Biochemist: The target is a Bet v I/Major latex protein domain-containing protein from the BOP clade of grasses.

Target sequence: MGRAMAVDAAAAVDDGKSSWPEVVGWDGFTAMIKIKADRQDVTIEFHAVGDNVAPDEDDHRVRIFLEHHVVAQTPVVG

Starting binder, 83 residues: MPKFEFLDVVKASDGSHHLVFKYRGVYFGALFKDGKLKLKGLPKLSRKPTKEEIREAIKFLKKLKVKPEDTPEDVAKKFLAAQ

This is the structural model for those sequences.
């Protein structure tokens, strides 16, 4: 099927995964690998819970907030 | 011989470098430290590897002959050349 030609509104209708609730409680490394396997176009930022982060948004970034090397909240694109 | 699929050499949150690859549908990681690659499991990403798959992965990693002076990029190149 020619869905490849349709880099279109289907991608814009959010065909890409943008949230990883399933990795909460995982070690940060394994979570990073899962996220990059699902979305090869994103970069990963690691932060401690409570870190001040820039209030900007980036469609190609996933922030992972860790508590003792464990993912503490749902990583999301932004 | 089944292929070892290179995925990446990633930097973990603690700054350590890890080779990530797939073999027979199983994800593996290998900590790169002191000129050695130490295999580790990634159990949430795929099924548990068999004992044979573990032995084959260790044998493949030994073939890479990584050295203490190798960069992460050198490790990636050695992996790809050993296909």
């Amino acid at each position: 099927m020619g869905r490849a030609m349709a880099v279109d509104a289907a991608a814009a209708v959010d065909d890409g995964k943008s949230s990883w609730p399933e990795v909460v409680g995982w070690d940060g490394f394994t979570a990073m690998i899962k996220i990059k396997a699902d979305r090869q176009d994103v970069t990963i930022e690691f932060h401690a819970v409570g870190d001040n982060v820039a209030p900007d948004e980036d469609d190609h970034r996933v922030r992972i907030f860790l508590e003792h090397h464990v993912v503490a909240q749902t990583p999301v694109v932004g | 011989m089944p292929k070892f699929e290179f995925l990446d050499v990633v930097k973990a949150s603690d700054g350590s470098h890890h080779l990530v690859f797939k073999y027979r549908g199983v994800y593996f990681g290998a900590l790169f430290k002191d000129g050695k690659l130490k295999l580790k499991g990634l159990p949430k990403l795929s099924r548990k590897p068999t004992k044979e798959e573990i032995r084959e992965a260790i044998k493949f990693l030994k073939k890479l002959k990584v050295k203490p002076e190798d960069t992460p990029e050198d490790v990636a190149k050695k992996f790809l050349a050993a296909q």

How does this design sit?

Structural biologist: Every structure and binding outcome here is computed, not measured. Binder strand residues V10, A12, H18, V20, K40 and L42 nearby gather around a target helix carrying F29, M32 and I33. Binder S13 reaches the target's strand at F46, while the loop holding K44 and L45 covers target W26, T30, I33 and K34. This design is our first reference.

Biochemist: The first candidate combines S13W and V20Y, replacing residues that touch target F46 and I33, respectively. Would you label it a predicted gain, loss or neutral for binding?

Structural biologist: A loss, with no reliable bound arrangement. Either large aromatic ring might crowd the interface, but I can't separate their effects.

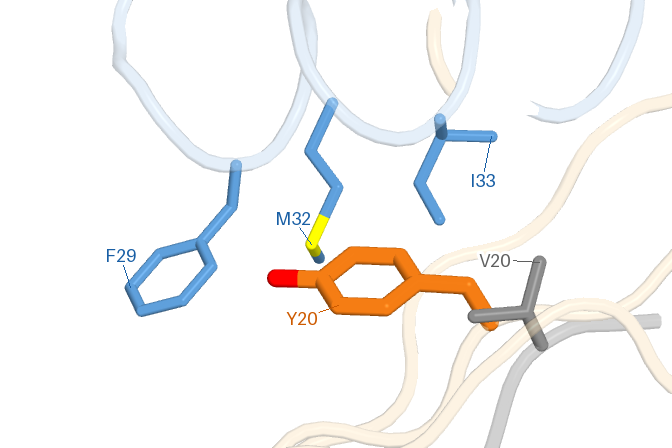
Binder change V20Y near target F29, M32 and I33, with the old side chain gray, the new one orange and target residues blue. Only one of the repeated predictions is pictured each time, with dashes for its possible hydrogen bonds; a bond that most other predictions lack is treated as absent in the text.

Biochemist: P43L changes a binder loop residue that makes no consistent target contact. Quick check on the prediction: gain, loss or wash?

Structural biologist: Loss. The binder has no convincing placement. Proline restricts the backbone, so it may shape the loop that presents L42, K44 and L45.

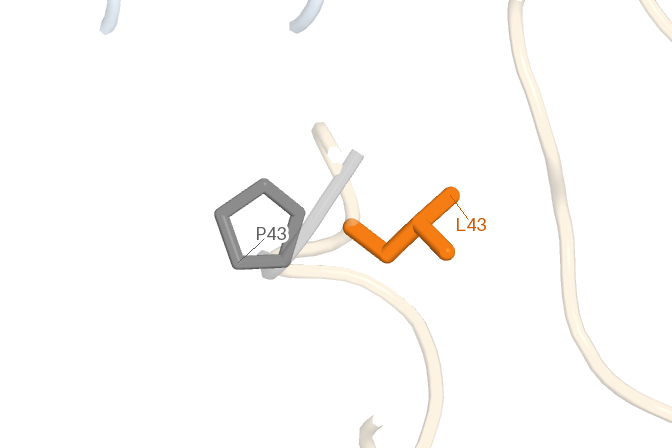
Binder change P43L laid onto the earlier pose, with no target residue close enough to draw.

Biochemist: Binder D8 grazes target K36, and S13 rests on F46. Are D8G and S13K together expected to strengthen or weaken the complex?

Structural biologist: Weaken it, leaving the docking uncertain. Glycine could loosen the strand, or lysine could fit poorly beside F46. We keep the starting design.

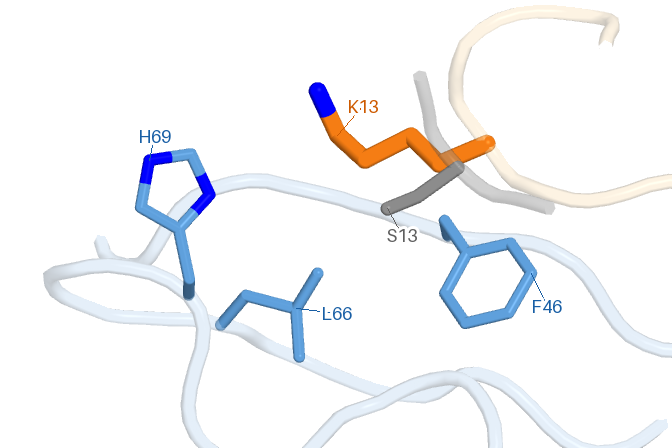
Binder change S13K with target F46, L66 and H69.

Biochemist: Binder V10 lies against target F29, M32 and I33. Is predicted binding better after V10M, or not?

Structural biologist: Better, yes, and this becomes the reference. The binder shifts, with M10 meeting target M32, I44 and F46. Binder D8 gains M32, H18 gains F46, and S13 trades its F46 packing for a hydrogen bond to D51, while L45 leaves W26 and K34. Flexible methionine may favor this seating toward the target's strand.

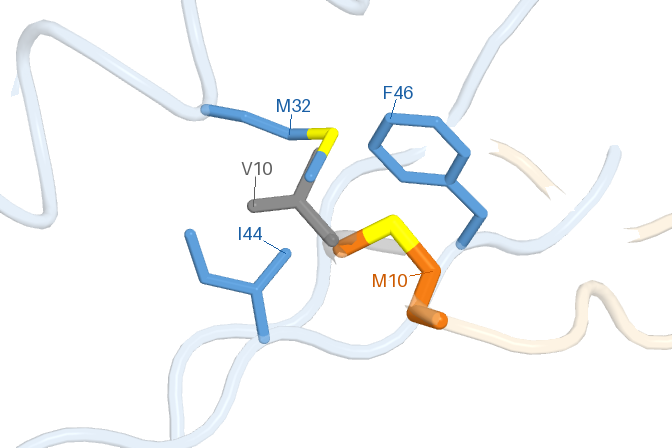
Binder change V10M with target M32, I44 and F46, the old binder laid onto the new pose.

Biochemist: Binder V20 now touches target F29, M32 and I33. How would you label V20T for predicted binding?

Structural biologist: A gain, so we carry it forward. T20 keeps F29 and I33 but lets go of M32. Threonine preserves valine's compact, branched shape while adding a hydroxyl, though the contacts don't explain the improvement.

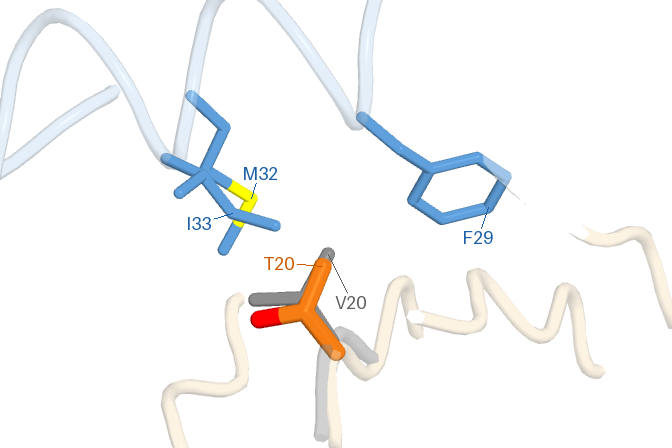
Binder change V20T with target F29, M32 and I33.

Biochemist: Binder A12 only brushes target F46. Is A12L a computed gain, loss or wash?

Structural biologist: A large loss, with no dependable pose. That light contact might suggest room to fill, but probably only a small side chain fits where the two strands approach.

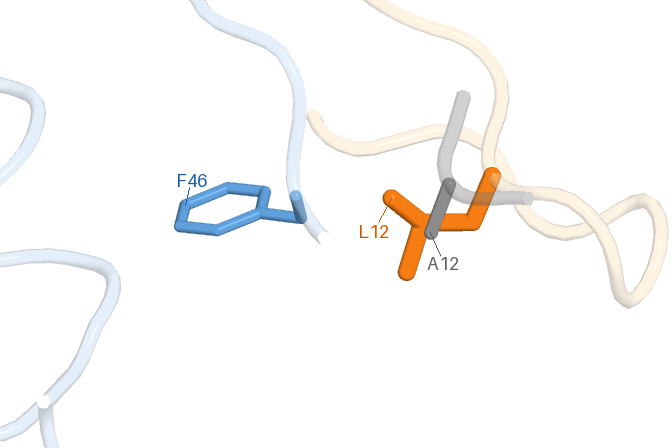
Binder change A12L beside target F46.

Biochemist: Next come M10V and E56D together. Binder M10 contacts target M32, E45 and F46, while E56, in a helix, has no stable target contact. Does the modelled complex strengthen or weaken?

Structural biologist: It strengthens greatly, giving a new reference. V10 keeps those partners and adds I44, and T20 regains M32, although binder K40 loses its salt bridge to target D27. D56 stays off the interface. Valine may suit the shifted seating better than the original one, but neither change can take the credit alone.

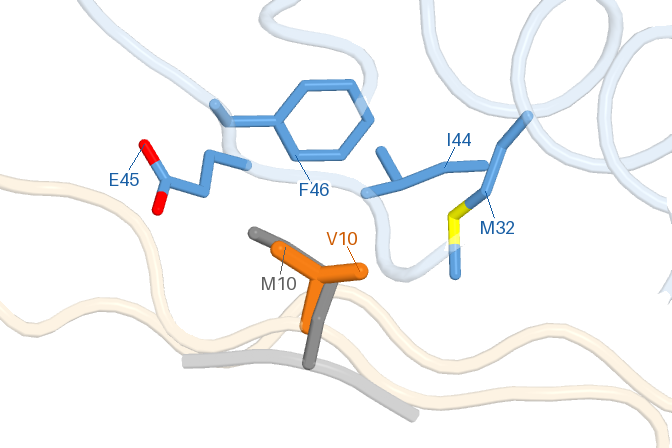
Binder change M10V with target M32, I44, E45 and F46.

Biochemist: Binder T20 nestles among target F29, M32 and I33. Is binding expected to be better after T20K?

Structural biologist: No, far worse, and the binder finds no credible position. Lysine would probably push a long, charged side chain into a tight hydrophobic patch that accommodates valine or threonine.

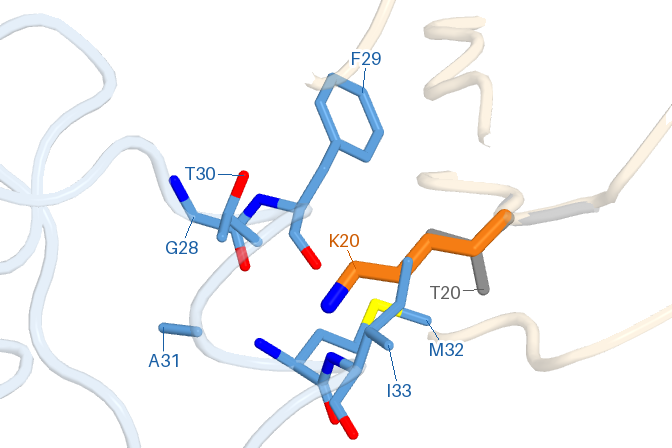
Binder change T20K laid onto the earlier pose, with target residues G28 through I33.

Biochemist: Binder H18 leans on target F29 and F46. Which label does the prediction give H18S: gain, loss or neutral?

Structural biologist: Neutral. Serine still touches both rings and adds a hydrogen bond to target H69, which may offset its smaller surface. The reference keeps H18.

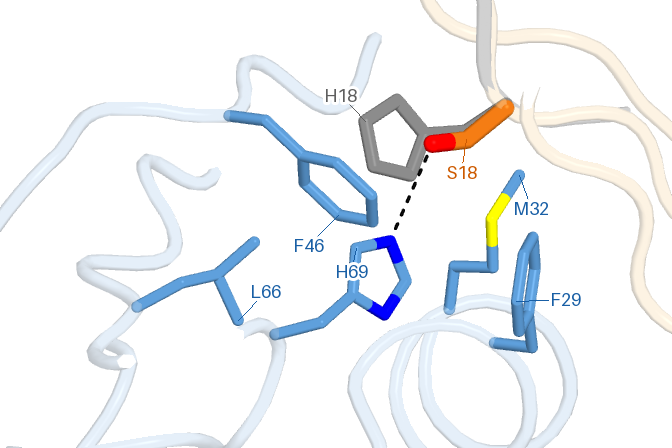
Binder change H18S with target F29, M32, F46, L66 and H69.

Biochemist: Binder L31 just reaches target F29, and L45 lies on T30 and I33. With L31R and L45Y together, is the forecast a gain, loss or wash?

Structural biologist: Gain, and both enter the reference. R31 rests against target H69. Y45 keeps the leucine's contacts and adds hydrogen bonding to the backbone at target T30 and K34, while binder D8 forms a salt bridge with K36. Tyrosine plausibly suits a helix surface offering both greasy and polar groups, but arginine may contribute as well.

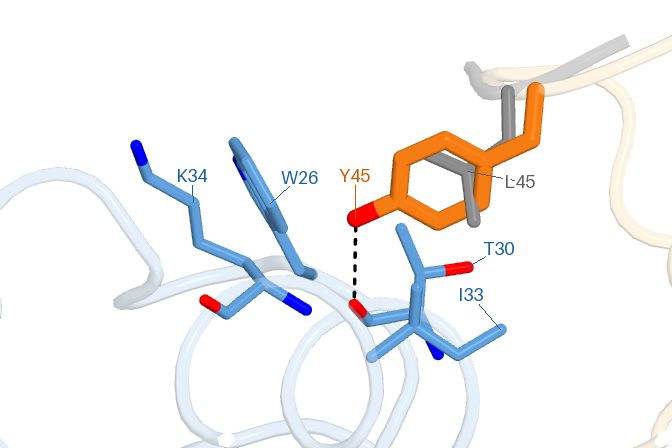
Binder change L45Y with target W26, T30, I33 and K34.

Biochemist: Binder K44 lies across target W26 and T30. Should K44R strengthen or weaken the predicted complex?

Structural biologist: It does neither, so K44 stays. Arginine keeps both contacts, presumably because it is similarly long and positive. The salt bridge between binder D8 and target K36 disappears at no evident cost.

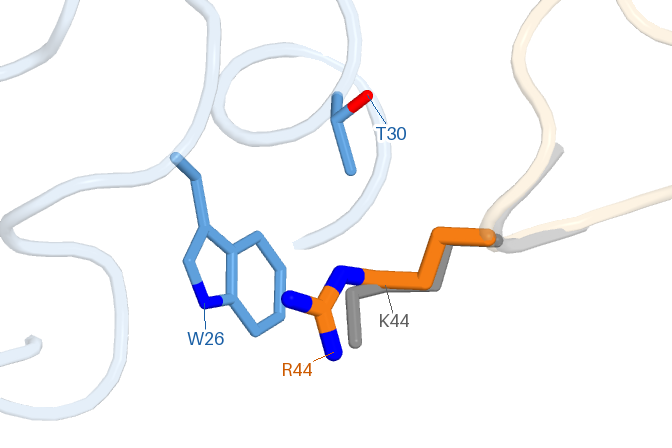
Binder change K44R with target W26 and T30.

Biochemist: Binder S13 makes a backbone-to-backbone hydrogen bond with target F46 and also hydrogen-bonds to D51. Is computed binding better after S13A?

Structural biologist: No, it's worse. The backbone bond survives, and binder R31 gains a hydrogen bond to target H69, but the D51 link goes. That suggests the serine hydroxyl helps hold this loop to the target.

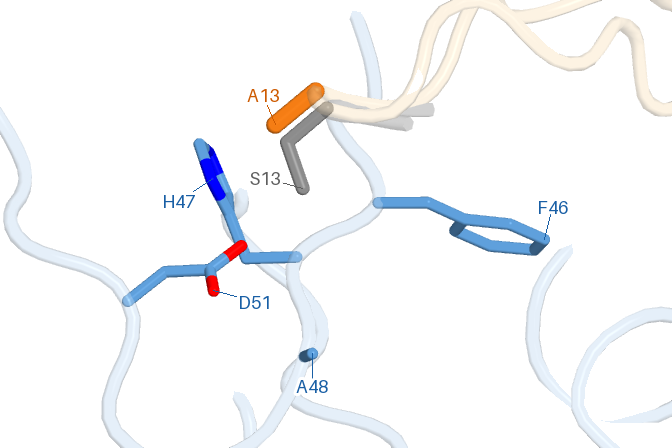
Binder change S13A with target F46, H47, A48 and D51.

Biochemist: Binder D8 touches target M32 and K36, forming a salt bridge with the lysine. What is the predicted label for D8N?

Structural biologist: A severe loss. N8 still touches K36, but the salt bridge and M32 contact vanish, and binder R31 leaves target H69. Asparagine is nearly the same size, so losing the negative charge is a likely cause.

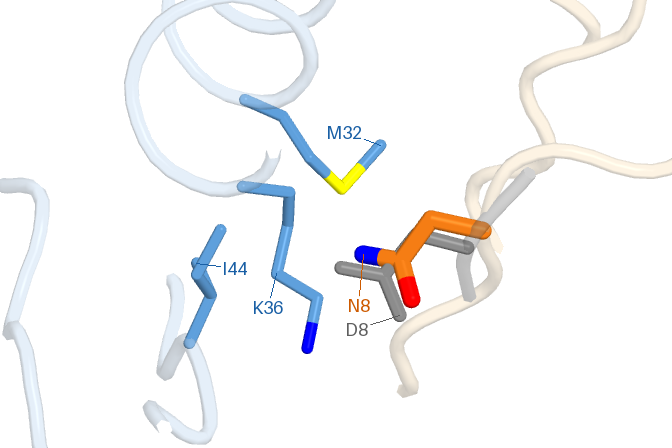
Binder change D8N with target M32, K36 and I44.

Biochemist: And D8E, replacing that same aspartate beside target M32 and K36: expected gain, loss or wash?

Structural biologist: Wash, and we retain D8. Glutamate touches both residues without the salt bridge, and binder L7 slips off target I33. Taken with D8N and K44R, this suggests that negative charge near K36, or packing on M32, matters more than the exact bridge.

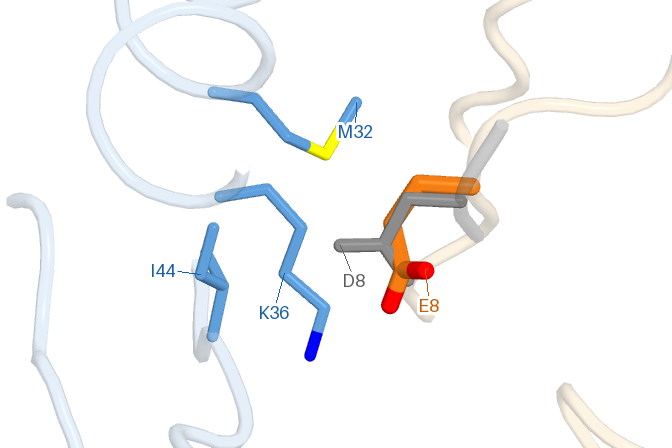
Binder change D8E with target M32, K36 and I44.

Biochemist: Binder V10 sits among target M32, I44 and F46. Does V10F strengthen or weaken the complex as modelled?

Structural biologist: Weakens it sharply. The ring keeps those contacts and reaches K36, and binder K40 recovers its bridge to target D27, but L7 loses I33. Valine and flexible methionine both fit here, so a broad, rigid ring may wedge the surfaces apart despite touching more.

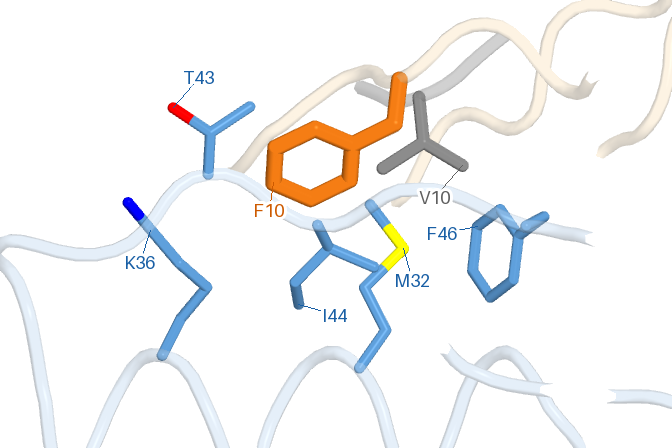
Binder change V10F with target M32, K36, T43, I44 and F46.

Biochemist: Binder Y45 covers target T30 and I33 and hydrogen-bonds to the backbone at T30 and K34. Is predicted binding better after Y45N, or not?

Structural biologist: Not. It's much worse, with no trustworthy pose. Asparagine can hydrogen-bond, but it probably lacks the nonpolar surface that both leucine and tyrosine lay against this helix.

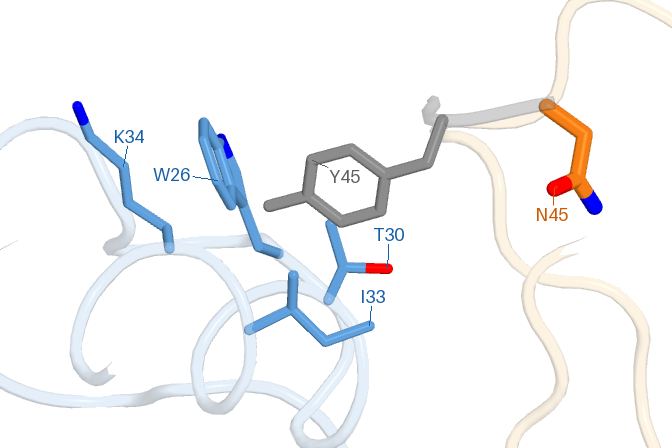
Binder change Y45N laid onto the earlier pose, with target W26, T30, I33 and K34.

Biochemist: Which design comes out best overall?

Structural biologist: The reference carrying V20T, L31R, L45Y and E56D, with position 10 back at valine. It is predicted to bind far better than the start, through a confidently modelled interface.

Final sequence: MPKFEFLDVVKASDGSHHLTFKYRGVYFGARFKDGKLKLKGLPKYSRKPTKEEIRDAIKFLKKLKVKPEDTPEDVAKKFLAAQ

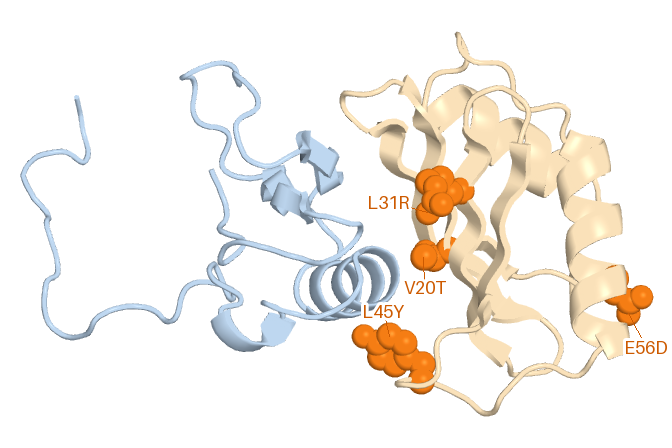
The whole final complex, with the target pale blue, the binder pale orange and side chains that differ from the start as orange spheres.

Biochemist: So what does this target want from a binder?

Structural biologist: The predictions favor compact side chains over its hydrophobic center: binder V10 against target M32, I44 and F46, A12 beside F46, and T20 against F29, M32 and I33. Binder L7, Y27, K40 and L42 complete the cover on I33 and F29.

Around that center, they favor an acidic residue at binder position 8 near target K36, serine at 13 for D51, and a large, mostly nonpolar residue at 45 over T30 and I33. Tyrosine there also reaches the backbone, though its gain is shared with R31 at target H69. There is some latitude at 18, with histidine or serine, and at 44, with lysine or arginine.

They argue against bulk at 10 and 12, a long charged residue at 20, removing the charge at 8 or the hydroxyl at 13, a small polar residue at 45, and swapping the loop's P43 for leucine.